The binder covers a largely nonpolar patch of helices and loops, edged with charged side chains, on arginine decarboxylase from Alteromonas. It is an 87-residue minibinder that lays a sheet and a helix against this surface, with its first strand hydrogen-bonded to the backbone of a target loop.

Target sequence: MSKQHYHIEVFQDLILVTLRGRWDMSTNIQYLAALGDTLNARRCRAFDIIVDMRTWEVPDSVAFARMKAPIQLDRRNQRSEVWLEDETTNVEHIAAKFFNEQNFKLKRTKNTGAFLKTIDPIFDDEAKAHIIEWATRHDLDEQICR

Starting binder sequence: MEEETFILRRVRREGSKIFFFLESESGDLILEIEYDEKSREIRFFAYDADGNLLASIEFDDSGGFEGFDEALISLISAARRRLRRRR

All structures here are modeled, and every verdict on binding is a prediction drawn from them, not a measurement. Each mutant is made from the parent sequence, the best design so far, and its substitutions are carried forward only where stated. Target residues are identified as such, and all others belong to the binder.

## Mutant 1

In the binder's helix, Leu72 grazes target Ile71 and Ile73 rests against target Lys68. What does Leu72Arg/Ile73Asp do?

Predicted affinity falls. Arg72 lies against target Ile71, while Asp73 only brushes target Pro70. Charge beside this nonpolar stretch may be costly, but the two substitutions cannot be judged separately.

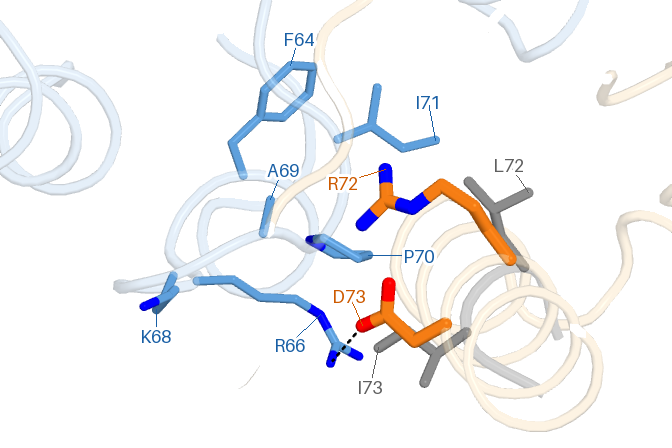
Leu72Arg/Ile73Asp, with old side chains in gray, new ones in orange, and target residues including Lys68, Pro70 and Ile71 in blue. Here and below, any dashes link polar atoms that lie close in one sampled model; some don't hold up in repeat predictions, and the text doesn't count them.

## Mutant 2

Loop residue Glu4 just reaches target Pro70, and Phe6 in the first strand forms backbone hydrogen bonds with target Pro70 and Gln72. How does Glu4Gln/Phe6His fare?

Predicted affinity is about the same. Gln4 stays peripheral and His6 keeps the hydrogen bonds, probably because main-chain pairing does not require a particular side chain.

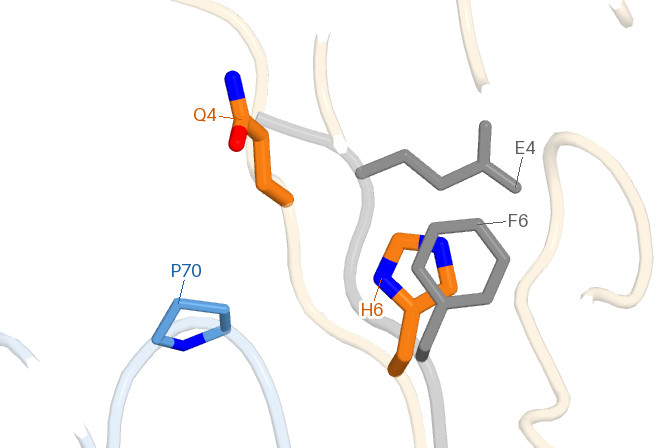
Glu4Gln/Phe6His beside target Pro70.

## Mutant 3

In the first strand, the backbone of Leu8 bonds to target Asn40 and Gln72, while Arg9 bonds to target Asn40 and forms a salt bridge with target Asp74. What follows from Leu8Arg/Arg9Ile?

This is a far poorer predicted binder. It cannot be placed reliably on the target, so its contacts are unknown. Removing the salt bridge and putting a charge in place of leucine are both plausible causes.

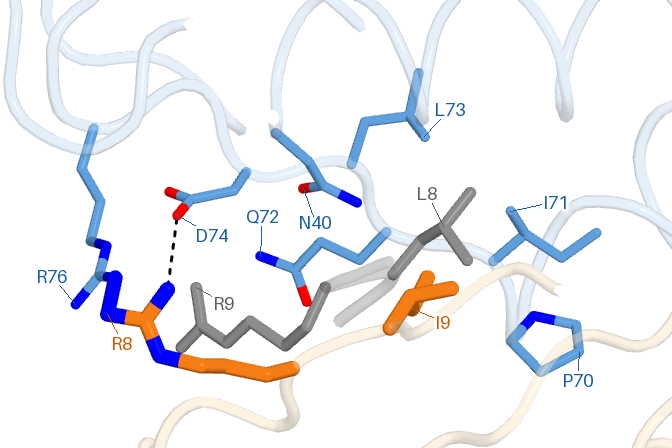
Leu8Arg/Arg9Ile with target Asn40, Gln72, Asp74 and Arg76.

## Mutant 4

Phe6 and Leu8 both pair with the target's backbone at Gln72. What is the effect of Phe6Tyr/Leu8Arg?

The pair is predicted to diminish binding greatly, and no trustworthy bound arrangement emerges. Arg8 is shared with the previous mutant, which suggests that this site tolerates charge badly, though it is never tested alone.

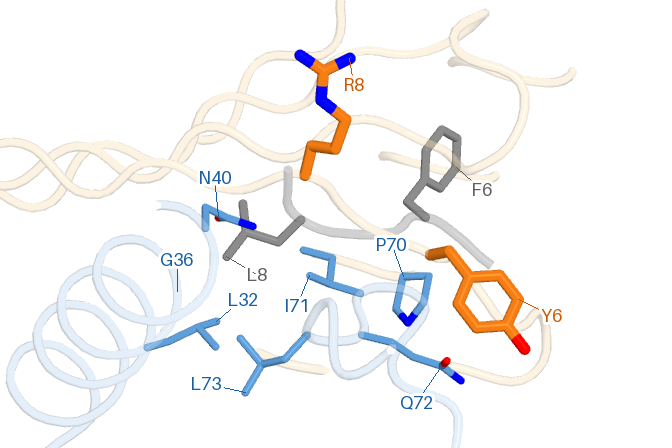
Phe6Tyr/Leu8Arg laid onto the earlier design's pose, near target Leu32, Asn40, Ile71 and Gln72.

## Mutant 5

The backbone of first-strand Arg10 bonds to target Asn40, and loop residue Asp61 bonds to the backbone of target Met25 and Ser26. How does Arg10Ser/Asp61Arg compare?

It is a poorer predicted binder. Ser10 hardly meets target Asn40, Arg61 finds no lasting partner, and Arg40 loses its salt bridge to target Asp24. Aspartate may suit the exposed backbone amides at the start of the target helix better than arginine does.

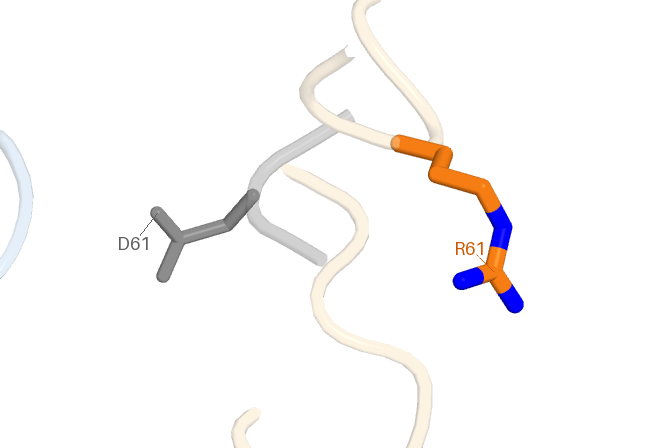
Asp61Arg with the old binder laid onto the new pose, and no target residue close enough to draw.

## Mutant 6

On the sheet, Phe20 presses against target Leu32 and Ala33, and Tyr35 against target Ser26. What happens with Phe20Leu/Tyr35Glu?

Predicted affinity falls. Glu35 hydrogen-bonds to target Ser26, but Leu20 only skims target Leu32. The new bond apparently cannot repay the loss of aromatic packing.

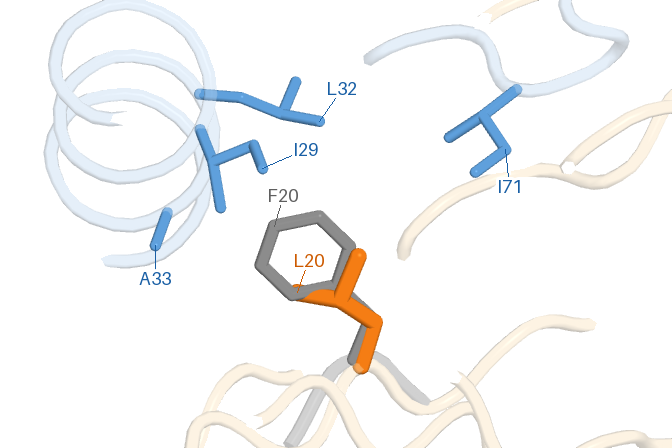
Phe20Leu facing target Ile29, Leu32, Ala33 and Ile71.

## Mutant 7

Ile33 in the third strand touches target Ile29, and Phe68 in the helix touches target Met25 and Ile29. Does Ile33Phe/Phe68Leu make a difference?

Predicted binding is essentially unchanged. Leu68 keeps only target Met25, while Phe33 and now Phe20 meet target Ile29. A ring gained in one place may offset a ring lost nearby.

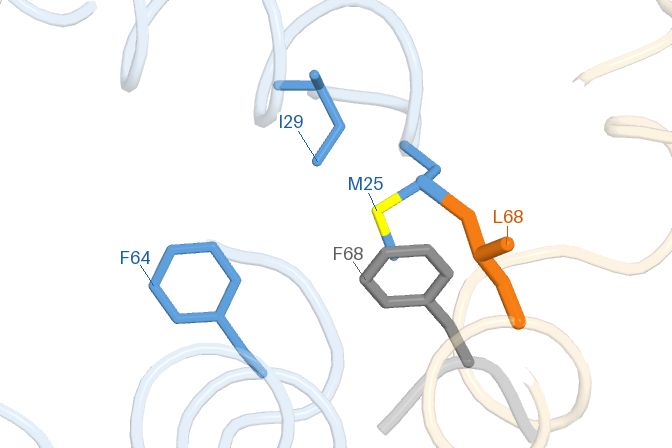
Phe68Leu with target Met25, Ile29 and Phe64.

## Mutant 8

Thr5, in the loop before the first strand, lies against target Gln72, and Ile73 against target Lys68. What does Thr5Pro/Ile73Lys bring?

Predicted affinity rises, and this mutant becomes the parent sequence. Pro5 still touches target Gln72 and Lys73 makes no stable contact, so the contacts do not explain the gain. Proline might stiffen the approach to the strand, but its share is not isolated.

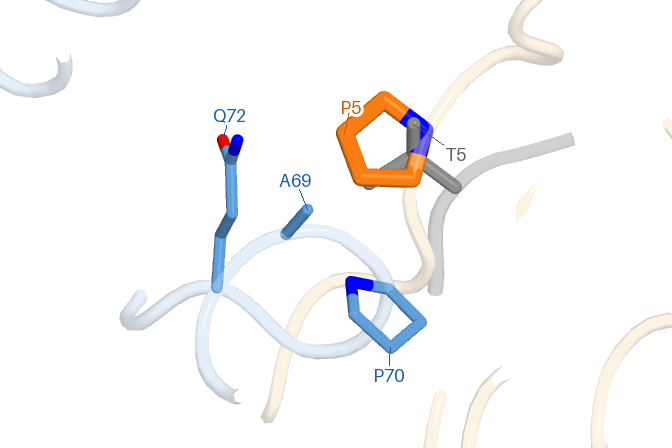
Thr5Pro beside target Ala69, Pro70 and Gln72.

## Mutant 9

Phe20 faces the target helix around Leu32, while Asp69, in the binder's helix, contacts target Arg66 and Met67. How does Phe20Leu/Asp69Phe perform?

The result is a poorer predicted binder. Leu20 scarcely reaches target Leu32 and Ile71, and Phe69 retains only target Met67. Both mutants carrying Leu20 lose ground, hinting that leucine is too small here.

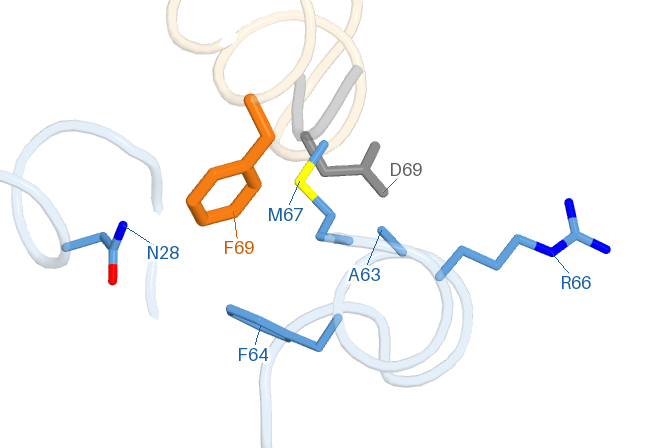
Asp69Phe near target Phe64, Arg66 and Met67.

## Mutant 10

Loop residue Glu37 has no regular partner on the target, whereas Leu72 now sits against target Pro70 and Ile71. What comes of Glu37Lys/Leu72Arg?

These substitutions are predicted to diminish binding. Lys37 also stays unengaged, and Arg72 keeps target Pro70 but loses target Ile71. As in the first mutant, arginine seems a poor replacement for leucine beside these nonpolar residues.

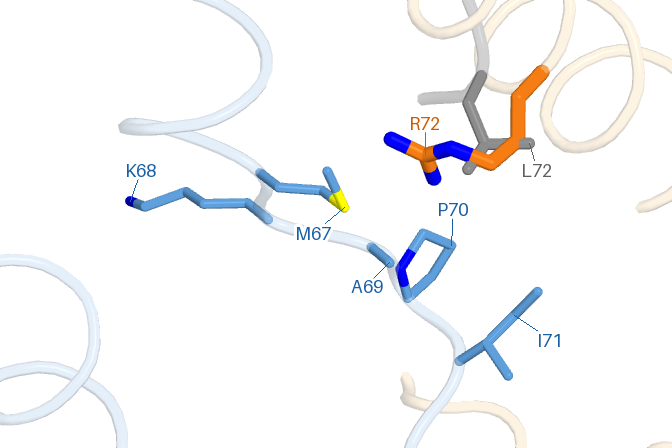
Leu72Arg with target Met67, Pro70 and Ile71.

## Mutant 11

Neither Met1 at the chain's tip nor Lys73 in the helix touches the target consistently. What does Met1Asp/Lys73Asp do?

It is predicted to boost binding, and both aspartates join Pro5 in the parent sequence. Neither makes a steady contact. Elsewhere, Phe20 and Tyr35 take up target Ile29 as Ile33 releases it, and Tyr35 hydrogen-bonds to target Ser26. The benefit may be indirect, perhaps from negative charge in the vicinity of target Arg66.

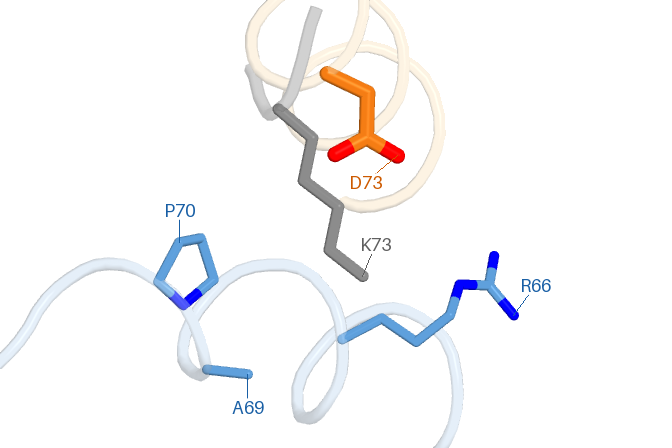
Lys73Asp with target Arg66, Ala69 and Pro70.

## Mutant 12

Glu41 in the fourth strand has no stable target contact, while Asp69 touches target Met67 and forms a salt bridge with target Arg66. How does Glu41Arg/Asp69Tyr turn out?

Predicted affinity falls. Arg41 remains free, and Tyr69 bonds to target Asn28 and lies against target Ser61, Ala63 and Phe64. With either aromatic replacement at position 69, losing the contact with target Arg66 may outweigh what the ring adds.

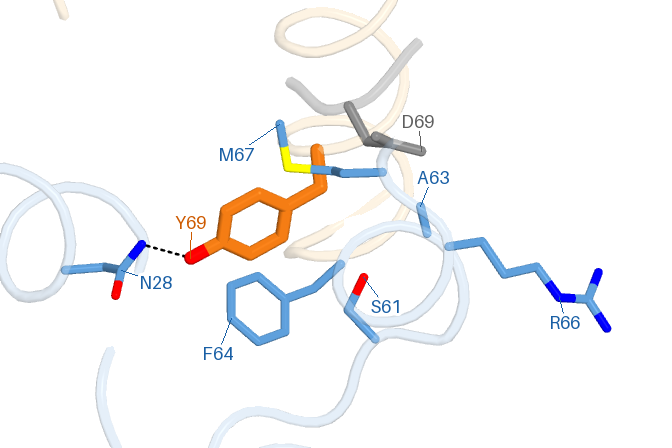
Asp69Tyr among target Asn28, Ser61, Ala63, Phe64 and Arg66.

## Mutant 13

Phe20 covers target Ile29, Leu32 and Ala33, and helix residue Glu66 sits near the like charge of target Asp60. What is expected of Phe20Glu/Glu66Asp?

Predicted affinity falls steeply. Glu20 makes only glancing contact with the ring's former partners, and Asp66 brushes target Ala63 and Arg66. The likeliest cost is a carboxylate, which prefers water, facing a hydrophobic surface.

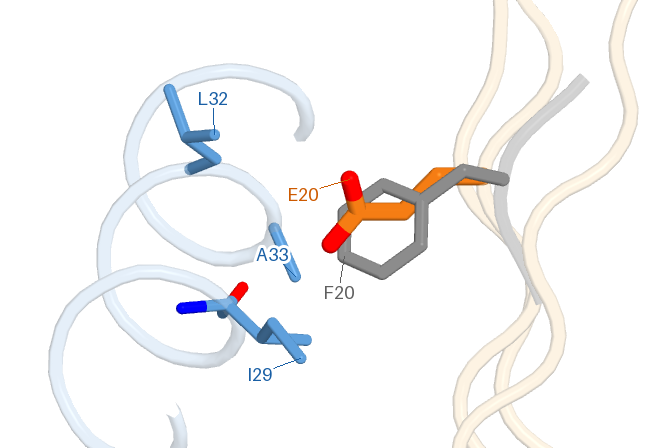
Phe20Glu opposite target Ile29, Leu32 and Ala33.

## Mutant 14

Arg9 pairs with target Asp74, and Phe65 in the helix nestles among target Asp24, Met25, Asn28, Pro59, Ala63, Phe64 and Met67. What results from Arg9Gln/Phe65Asp?

The mutant is a much poorer predicted binder. Gln9 cannot form the salt bridge, and Asp65 contacts only target Asp60. Vacating the ring's pocket probably matters greatly, although the lost charge pair may contribute.

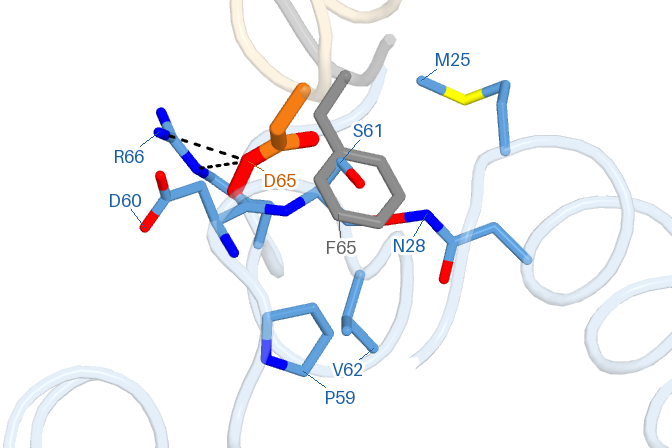
Phe65Asp with target Met25, Asn28, Pro59 and Asp60.

## Mutant 15

Val11 in the first strand meets target Ala33 and Asp37, and Asp61 leans on target Met25. How does Val11Ala/Asp61Phe compare with the parent sequence?

It is predicted to diminish binding sharply, and the binder shifts on the target. Ala11 keeps target Ala33 and bonds through its backbone to target Asp37, but Arg13 loses its salt bridge to that aspartate. Phe61, like Arg61 earlier, finds no steady contact, so bulk may fit poorly in this loop.

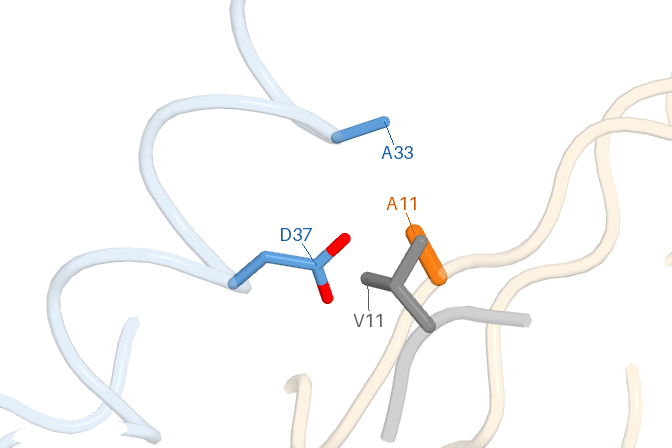
Val11Ala beside target Ala33 and Asp37.

## Mutant 16

Arg10 now only grazes target Asn40, and Leu22 in the second strand contacts target Ile71. What happens with Arg10Tyr/Leu22Phe?

Predicted affinity holds roughly level. Tyr10 and Phe22 reproduce the old contacts, though Phe68 and Leu72 lose some packing. Position 10 appears peripheral, and position 22 seems to have room for a larger nonpolar group.

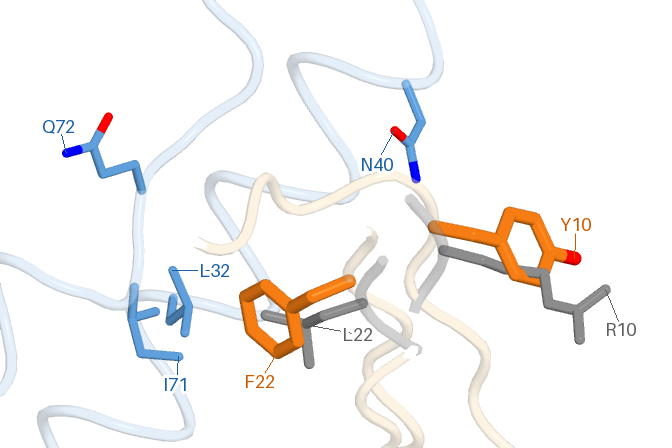
Arg10Tyr/Leu22Phe with target Leu32, Asn40, Ile71 and Gln72.

## Mutant 17

Glu66 lies close to target Asp60, and Leu72 spans target Pro70 and Ile71. What is the effect of Glu66Leu/Leu72His?

A large fall in predicted affinity follows. Leu66 removes a like-charge pairing but gains no contact, His72 keeps only target Pro70, and Leu8 leaves target Leu32. A polar residue at position 72 is again suspect, though these modest changes do not fully explain so large a loss.

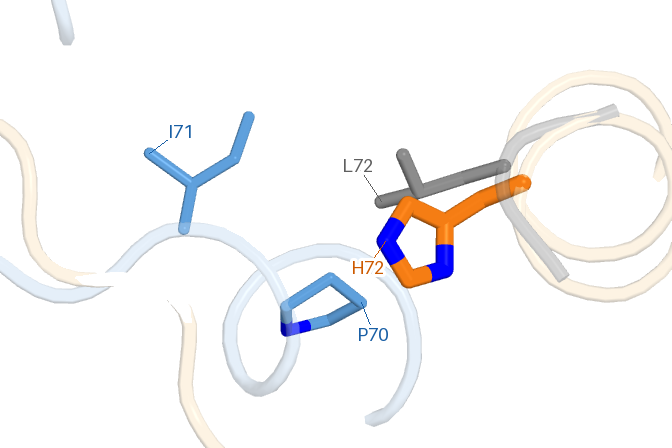
Leu72His next to target Pro70 and Ile71.

## Mutant 18

Phe6 pairs with the backbone of target Pro70 and Gln72, and Phe68 touches target Met25, Met67 and Ile71. How does Phe6His/Phe68Leu fare?

This is a far poorer predicted binder, and it settles in a different position. His6 loses the backbone pairing, while Leu68 touches target Met25 and Ala63. Each substitution appears in an earlier neutral mutant, but with another partner and another parent sequence. Perhaps Phe33 compensates in the seventh mutant, or the interface can spare either ring but not both.

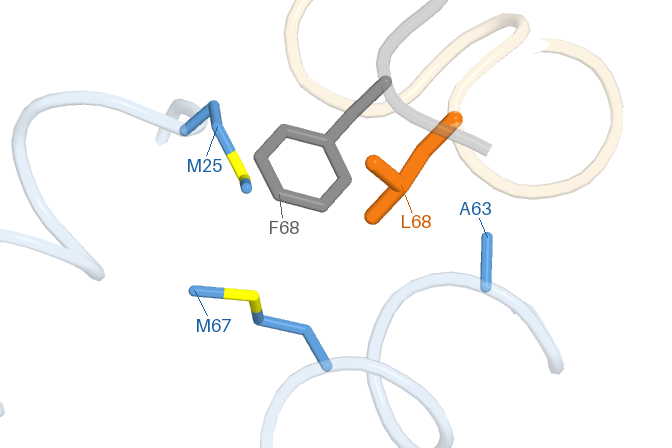
Phe68Leu with the old binder laid onto the new pose, near target Met25, Ala63 and Met67.

## Mutant 19

Phe6 lies along the target loop, and Phe65 fills the pocket lined by target Met25, Pro59, Phe64 and their neighbors. What does Phe6Met/Phe65Ile do?

Predicted affinity falls a long way. Met6 preserves the backbone bonds, but Ile65 reaches only target Pro59. This suggests that hydrophobicity alone is not enough, and that the pocket needs the reach and breadth of a ring.

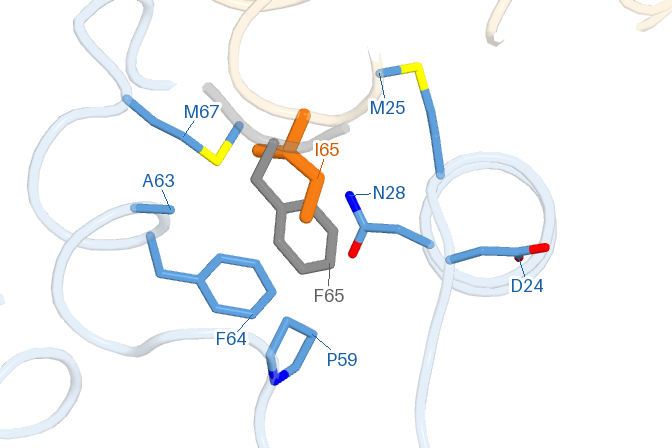
Phe65Ile with target Met25, Asn28, Pro59, Phe64 and Met67.

## The design and its target

The best design is mutant 11, which differs from the start by Met1Asp/Thr5Pro/Ile73Asp and is a far better predicted binder than the starting sequence.

Final binder sequence: DEEEPFILRRVRREGSKIFFFLESESGDLILEIEYDEKSREIRFFAYDADGNLLASIEFDDSGGFEGFDEALDSLISAARRRLRRRR

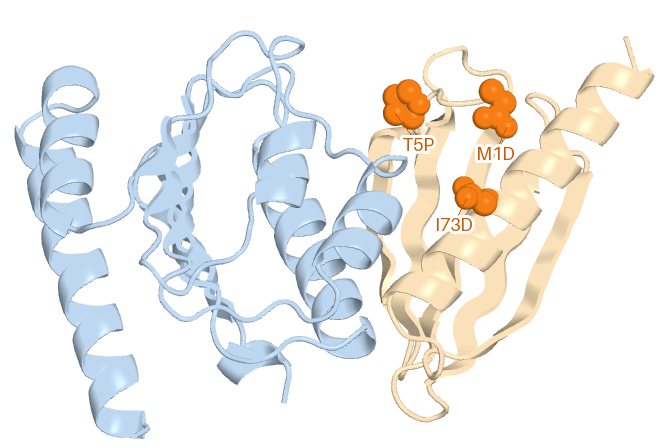
The whole final complex, with the target in pale blue, the binder in pale orange, and the side chains that differ from the start as orange spheres.

The predictions favor an intact aromatic and aliphatic core, with changes made at its margins. Because substitutions come in pairs, each position's preference is an inference. Large rings suit position 65, in the pocket between target Met25 and Phe64, and position 20, over target Ile29, Leu32 and Ala33. Phe68, Tyr35 and Val11 extend this packing, and leucine suits position 8 beside target Leu32 and position 72 beside target Pro70 and Ile71.

Around that core, the models favor backbone pairing from Phe6 and Leu8 to the target loop, a small residue such as Asp61 by target Met25, and salt bridges from Arg9, Arg13 and Asp69 to target Asp74, Asp37 and Arg66, respectively. Proline at position 5 and aspartates at 1 and 73 accompany the gains. The predictions disfavor charged or polar side chains at 8, 20, 65 and 72, smaller nonpolar ones at 20 and 65, bulky ones at 61 and 69, and replacing Phe6 and Phe68 together.